Mutations in a minibinder against a bacterial protein-tyrosine-phosphatase

The target is a bacterial protein-tyrosine-phosphatase: MKRILFVCLGNICRSPLAQAVAQNLALKHQLDLEIDSAGTGHWHVGEAPCENSIIVASQNGLDISSYKARQVTKKDFEHFDFVIGLDESNISNLKAMGCLHPLKLGDFGFNGKDVPDPYFFDGFEGFDKVFSMIETCVKNFIKEKIIT

The first working design is a 65-residue minibinder: SGEERREIRRLKRLIRRYIRILEERGYHRAARRYREQFREVSSEADPQFLAETLRVLLKYIEENQ

Predicted complex (target, then binder):
Amino acid sequence: MKRILFVCLGNICRSPLAQAVAQNLALKHQLDLEIDSAGTGHWHVGEAPCENSIIVASQNGLDISSYKARQVTKKDFEHFDFVIGLDESNISNLKAMGCLHPLKLGDFGFNGKDVPDPYFFDGFEGFDKVFSMIETCVKNFIKEKIIT
Amino acid sequence: SGEERREIRRLKRLIRRYIRILEERGYHRAARRYREQFREVSSEADPQFLAETLRVLLKYIEENQ
Repeated sequence: MKRILFVCLGNICRSPLAQAVAQNLALKHQLDLEIDSAGTGHWHVGEAPCENSIIVASQNGLDISSYKARQVTKKDFEHFDFVIGLDESNISNLKAMGCLHPLKLGDFGFNGKDVPDPYFFDGFEGFDKVFSMIETCVKNFIKEKIIT
Repeated sequence: SGEERREIRRLKRLIRRYIRILEERGYHRAARRYREQFREVSSEADPQFLAETLRVLLKYIEENQ
């Protein structure tokens, strides 16, 4: 069983979407995976995902409404086989905490570009693009690193 | 198994029906996305995946009446 952790800043907008996409693919392809998400920050611990991420997920067949934000821990670096940051700030923070080889999600189809943080968007506009980027990259990651 | 194949057929019929309801209610983007996901797995779909797809689809319909 491979174990995958998606990490963004707050664990409310981006990494819950990545988690849900990967969980759905694992169910779809009957893959034996443990999938979770976490944030490098602590400000939203215990909170549900942001409203617009719940909405965009539901439009794409995914239900993240019961997820709760948590902070990434050093124990996560021993437990998970893949620790995947969504932007360069996530990667820097993970390395500073002692994660030796964090992966960057954008390396799997977007030339290492950051997944934009939609927390700062004005309304729902742009969440479809963020979701589409996450979906593409997670699919490519699963294909490249998990399906062998 | 014969039971598993029958459950798969039943779940597929329900998913198609509720995707049609989304279309009829004007939720065209969502209906397209559910249809695309459903098309990708139609030949040897896992009944657990189909059941989860149906659960989420029904929740979407209920919340967007």

All structures and outcomes here are computed predictions, and none has been confirmed by experiment.

The binder mutant Ala45Gln + Gln48Arg is a poorer predicted binder than the working design. Ala45, in a loop, has no stable partner on the target, and Gln48, in helix 3, only grazes target Leu27. These sparse contacts do not explain the loss, and the mutant cannot be placed reliably enough to read new ones.

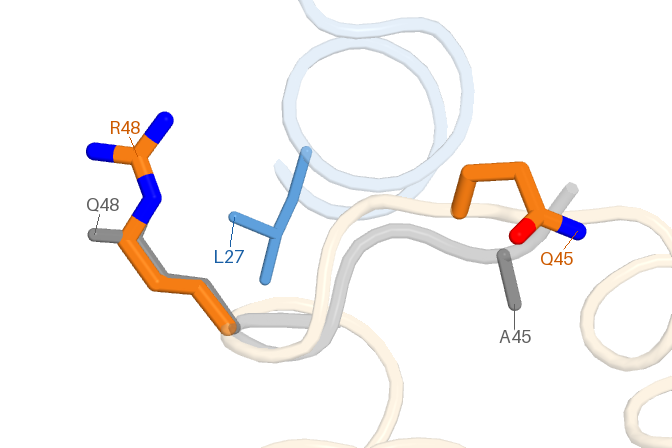
Gln48Arg and Ala45Gln overlaid on the working design's pose near target Leu27, with old side chains gray, new ones orange and target residues blue. The close-ups each come from a single predicted structure, whose polar contacts are dashed; the text follows the consensus of the predictions, so the two can differ.

With Phe49Tyr + Lys59Asn, predicted affinity decreases sharply. Both positions lie in helix 3, where Phe49 rests against target Leu27 and Lys28, and Lys59 forms a salt bridge with target Asp63 and a hydrogen bond with target Ser65. The mutant's binding mode is uncertain. Tyrosine keeps the aromatic ring, whereas neutral asparagine cannot keep the salt bridge, so the lost charge is a plausible cause.

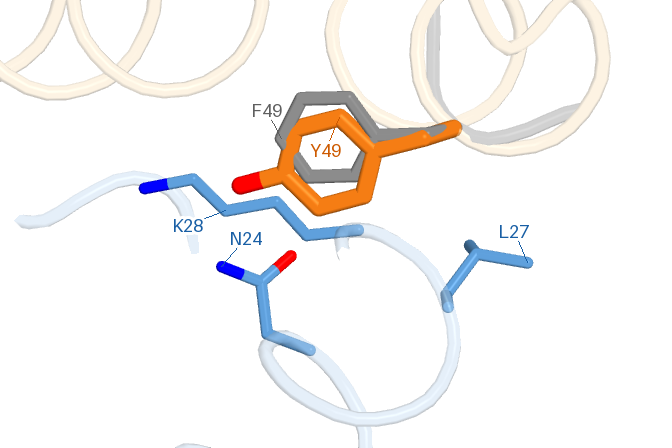
Phe49Tyr overlaid on the working pose beside target Asn24, Leu27 and Lys28.

Gln48Phe + Phe49Thr makes a much poorer predicted binder, with no dependable pose. A ring appears at the marginal position 48 and disappears from position 49. Small, polar threonine probably covers target Leu27 and Lys28 less well.

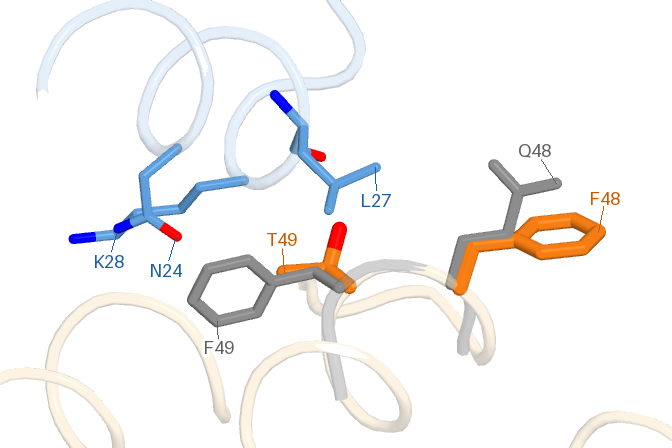
Phe49Thr and Gln48Phe overlaid near target Asn24, Leu27 and Lys28.

For Gln37Thr + Arg55His, predicted affinity decreases greatly. Gln37 in helix 2 hydrogen-bonds to target Asn24, and Arg55 in helix 3 pairs with target Asp63. The new contacts are unresolved, but both replacements are shorter and histidine is mostly uncharged, so either interaction could be lost.

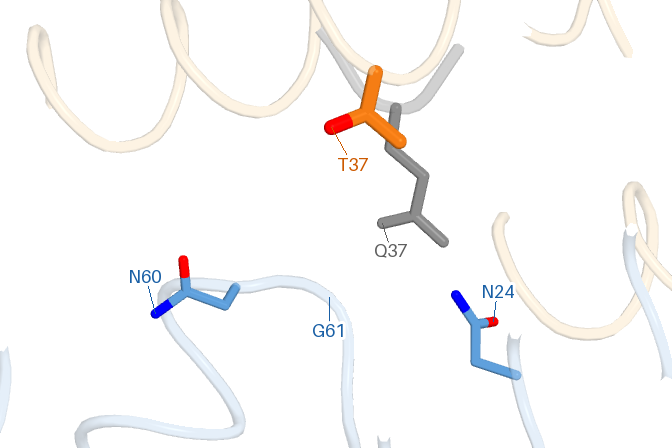
Gln37Thr overlaid among target Asn24, Asn60 and Gly61.

The Phe49Trp + Arg55Lys mutant is a far poorer predicted binder and has no reliable placement. Both mutations preserve chemical class, which suggests that shape matters. Tryptophan may crowd target Leu27 and Lys28, or lysine may meet target Asp63 less well than arginine's broad guanidinium group does.

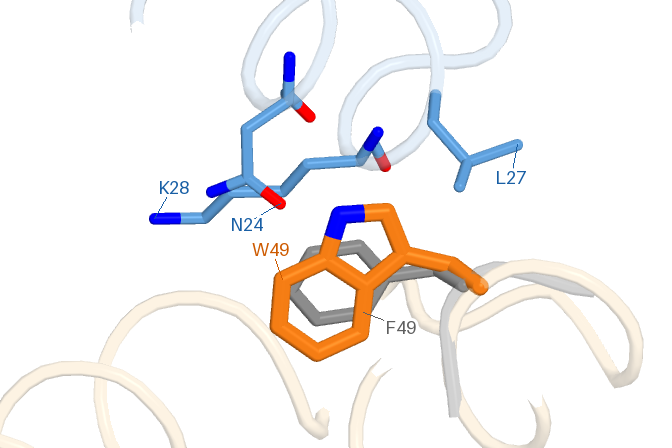
Phe49Trp overlaid beside target Asn24, Leu27 and Lys28.

Arg33His + Val56Arg brings a large decrease in predicted affinity. Arg33 in helix 2 lies against target Asn60, hydrogen-bonds to it and forms a salt bridge with target Glu135. Val56 in helix 3 sits on the target loop at Gly61, Leu62 and Asp63. Without a trustworthy mutant pose, we can only infer that histidine lacks the reach and charge, or that arginine is too bulky for valine's place.

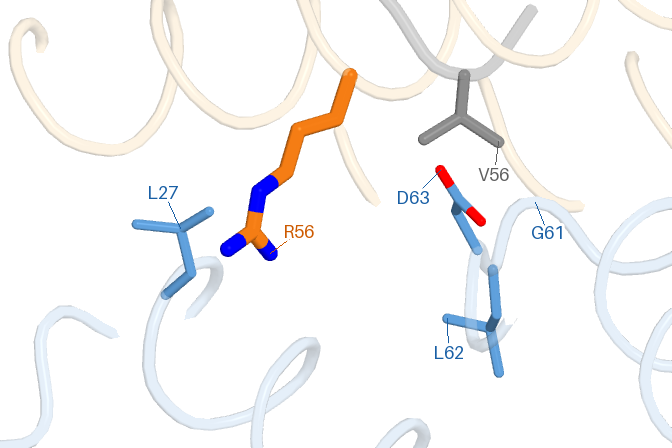
Val56Arg overlaid against target Leu27, Gly61, Leu62 and Asp63.

Combining Gln37Asn + Glu52Leu gives a much poorer predicted binder of uncertain orientation. Asparagine keeps the amide but is one methylene shorter, and may fall short of target Asn24. Glu52 in helix 3 leans on target Leu27, so leucine looks reasonable there, but its own effect cannot be separated.

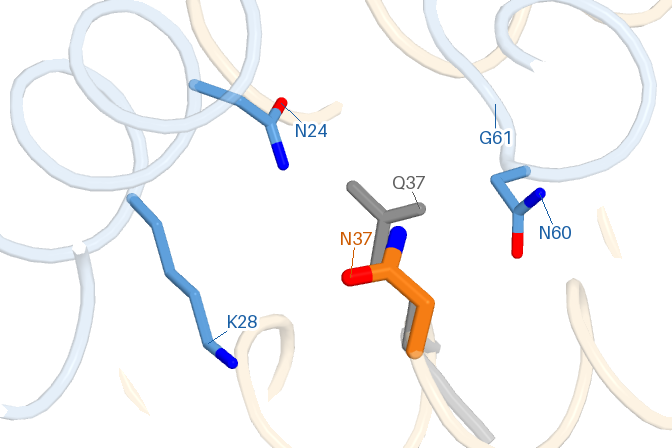
Gln37Asn overlaid near target Asn24, Lys28, Asn60 and Gly61.

In Gln37Ala + Glu44Val, predicted affinity decreases steeply and no clear pose emerges. Alanine removes the amide that bonds to target Asn24, while the binder's loop residue Glu44 only brushes target Gln30. Threonine, asparagine and alanine at position 37 all accompany large losses, suggesting that glutamine matters, although each comes with a second mutation.

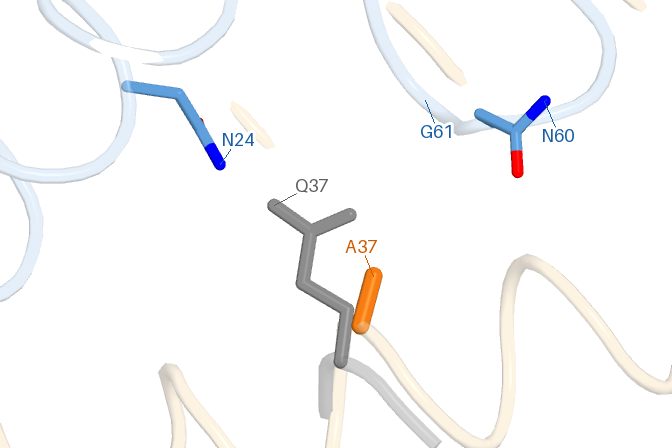
Gln37Ala overlaid among target Asn24, Asn60 and Gly61.

Arg29Tyr + Gln48Met is a far poorer predicted binder, and its contacts cannot be assigned. Arg29 in helix 2 forms a salt bridge with target Asp128, which uncharged tyrosine cannot replace. That seems a likelier cause than the mutation at peripheral position 48.

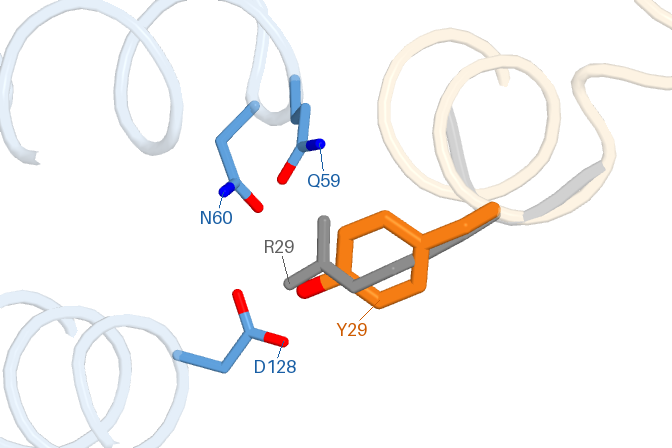
Arg29Tyr overlaid near target Gln59, Asn60 and Asp128.

With Gln48Leu + Phe49Met, predicted affinity decreases greatly and the pose becomes unreliable. Both new side chains are hydrophobic, but flexible methionine may be a weak substitute for a flat ring lying across target Leu27 and Lys28.

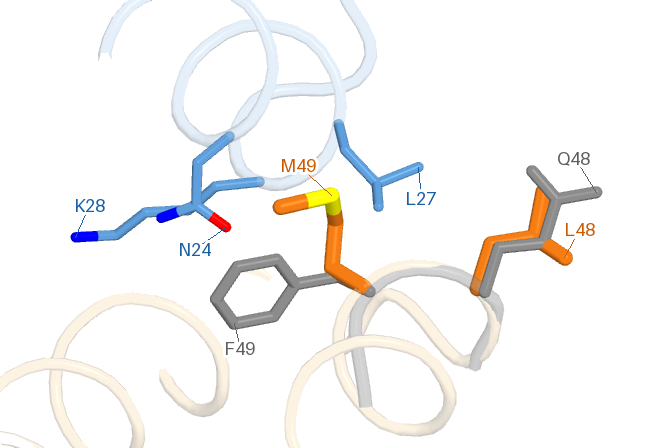
Phe49Met and Gln48Leu overlaid beside target Asn24, Leu27 and Lys28.

The pair Asp46Leu + Phe49Trp yields a much poorer predicted binder with no settled geometry. Asp46 in the binder loop contacts target Gln30, and leucine may suit that polar neighbor poorly. Both mutants containing Trp49 fare badly, which is also consistent with an oversized ring.

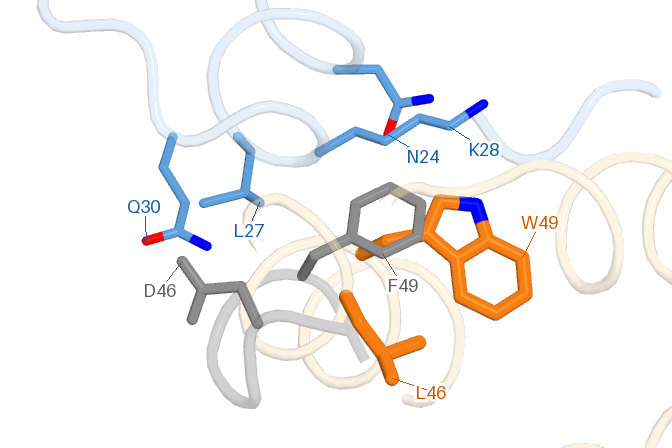
Phe49Trp and Asp46Leu overlaid near target Asn24, Leu27, Lys28 and Gln30.

For Arg33Tyr + Tyr60Asn, predicted affinity decreases sharply. Tyrosine at position 33 cannot form the salt bridge to target Glu135, and helix 3 loses the Tyr60 ring that covers target Ser58 and Gln59. Either loss could be responsible, and the new contacts remain uncertain.

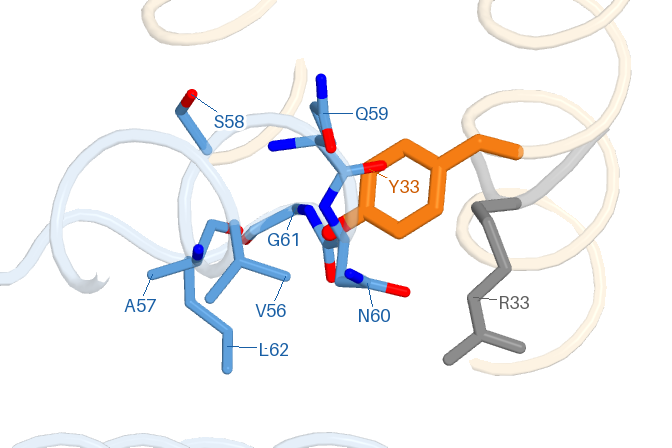
Arg33Tyr overlaid along the target stretch from Val56 to Leu62, including Asn60.

Ala30Glu + Glu52Gly makes a far poorer predicted binder that cannot be positioned with confidence. Ala30 in helix 2 just reaches target Gln59, and a larger, charged residue may not fit there. Glycine removes the side chain that meets target Leu27 and may also destabilize helix 3.

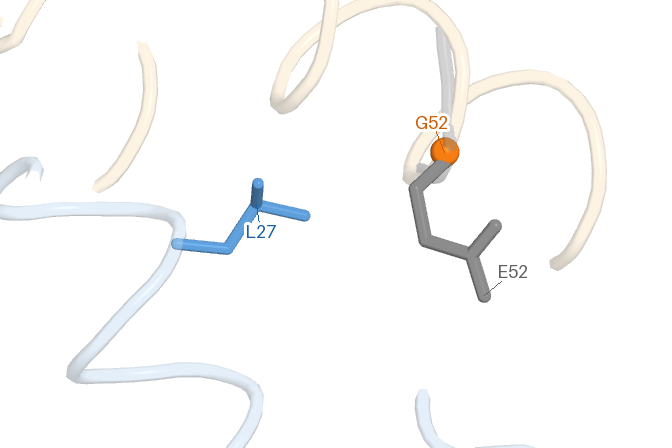
Glu52Gly overlaid beside target Leu27.

With Phe38Leu + Ala45Gln, predicted affinity increases greatly, and this mutant replaces the starting sequence as the working design. Where alanine had no stable contact, Gln45 reaches from the loop to hydrogen-bond with the backbone of target Lys28. The binder's Arg39 backbone also gains a hydrogen bond to that lysine, while binder Glu40 loses its salt bridge to it.

Position 38, in helix 2, has no lasting target contact as either residue, so leucine may act through the binder's own packing. The Gln45 bond is an attractive explanation, but the same mutation accompanied a loss when paired with Gln48Arg. Neither mutation can take the credit alone.

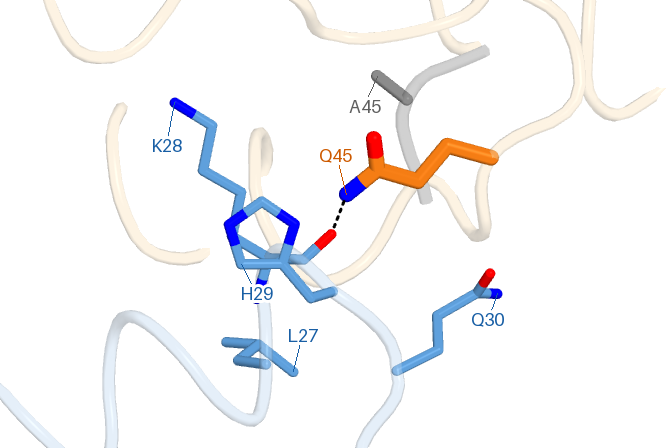
Ala45Gln beside target Leu27, Lys28, His29 and Gln30.

On this background, Phe49Asp + Tyr60His gives a much poorer predicted binder with no credible pose, and is set aside. Aspartate puts a charge where a ring covered target Leu27 and Lys28, probably at a cost in nonpolar packing. Histidine offers target Ser58 and Gln59 a smaller surface than tyrosine does.

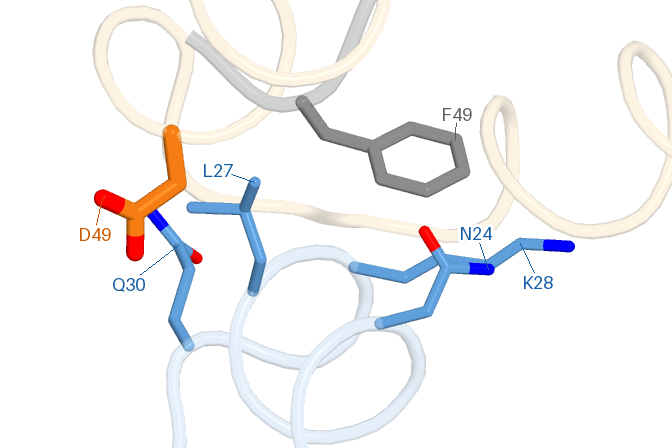
Phe49Asp overlaid on the working pose near target Asn24, Leu27, Lys28 and Gln30.

For Gln48Arg + Phe49Tyr, predicted affinity increases, and both mutations are kept. Arg48 only skims target Leu27, as glutamine did, and Tyr49 preserves the ring packing against target Leu27 and Lys28. Binder Glu40 regains its salt bridge to target Lys28, while the backbone bond from binder Arg39 disappears. These similar contacts do not clearly explain the gain. Each mutation appeared earlier in a poorer predicted binder, so a losing pair does not rule out its members in another context.

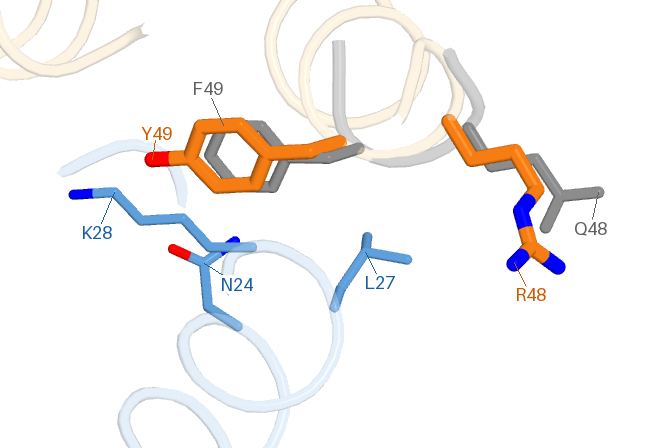
Phe49Tyr and Gln48Arg beside target Asn24, Leu27 and Lys28.

The best design of the series carries Phe38Leu + Ala45Gln + Gln48Arg + Phe49Tyr and is a far better predicted binder than the start, with a confidently modelled interface: SGEERREIRRLKRLIRRYIRILEERGYHRAARRYREQLREVSSEQDPRYLAETLRVLLKYIEENQ

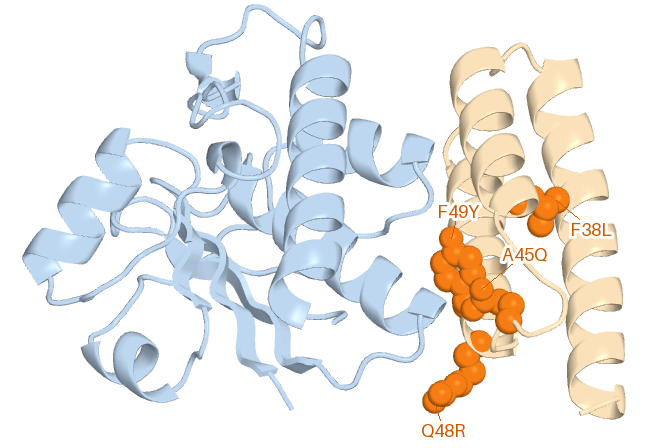
The final complex, with the target pale blue, the binder pale orange and side chains that differ from the start as orange spheres.

The predictions favor a binder that meets this target's exposed charges with long, oppositely charged side chains: Arg29 for target Asp128, Arg33 for target Glu135, and Arg55 and Lys59 for target Asp63. Binder Glu40 pairs with target Lys28, though that bridge appears dispensable. Glutamine is favored at binder positions 37 and 45, which in the final model hydrogen-bond to the backbones of target Asn60 and Lys28, respectively. Leu38 and Arg48 accompany the gains with little or no target contact.

For packing, the predictions favor phenylalanine or tyrosine at position 49 over target Leu27 and Lys28, compact Val56 on the target loop, and small Ala30 beside target Gln59. Binder Tyr34 and Tyr60 cover the region around target Ser58, Asp46 meets target Gln30, and Glu52 meets target Leu27. The changes to avoid are removing the positive charges, shortening Gln37 or Tyr60, enlarging Val56, placing glycine at 52, and putting tryptophan or a nonaromatic residue at 49. Because every mutant changes two positions, each of these preferences remains an inference.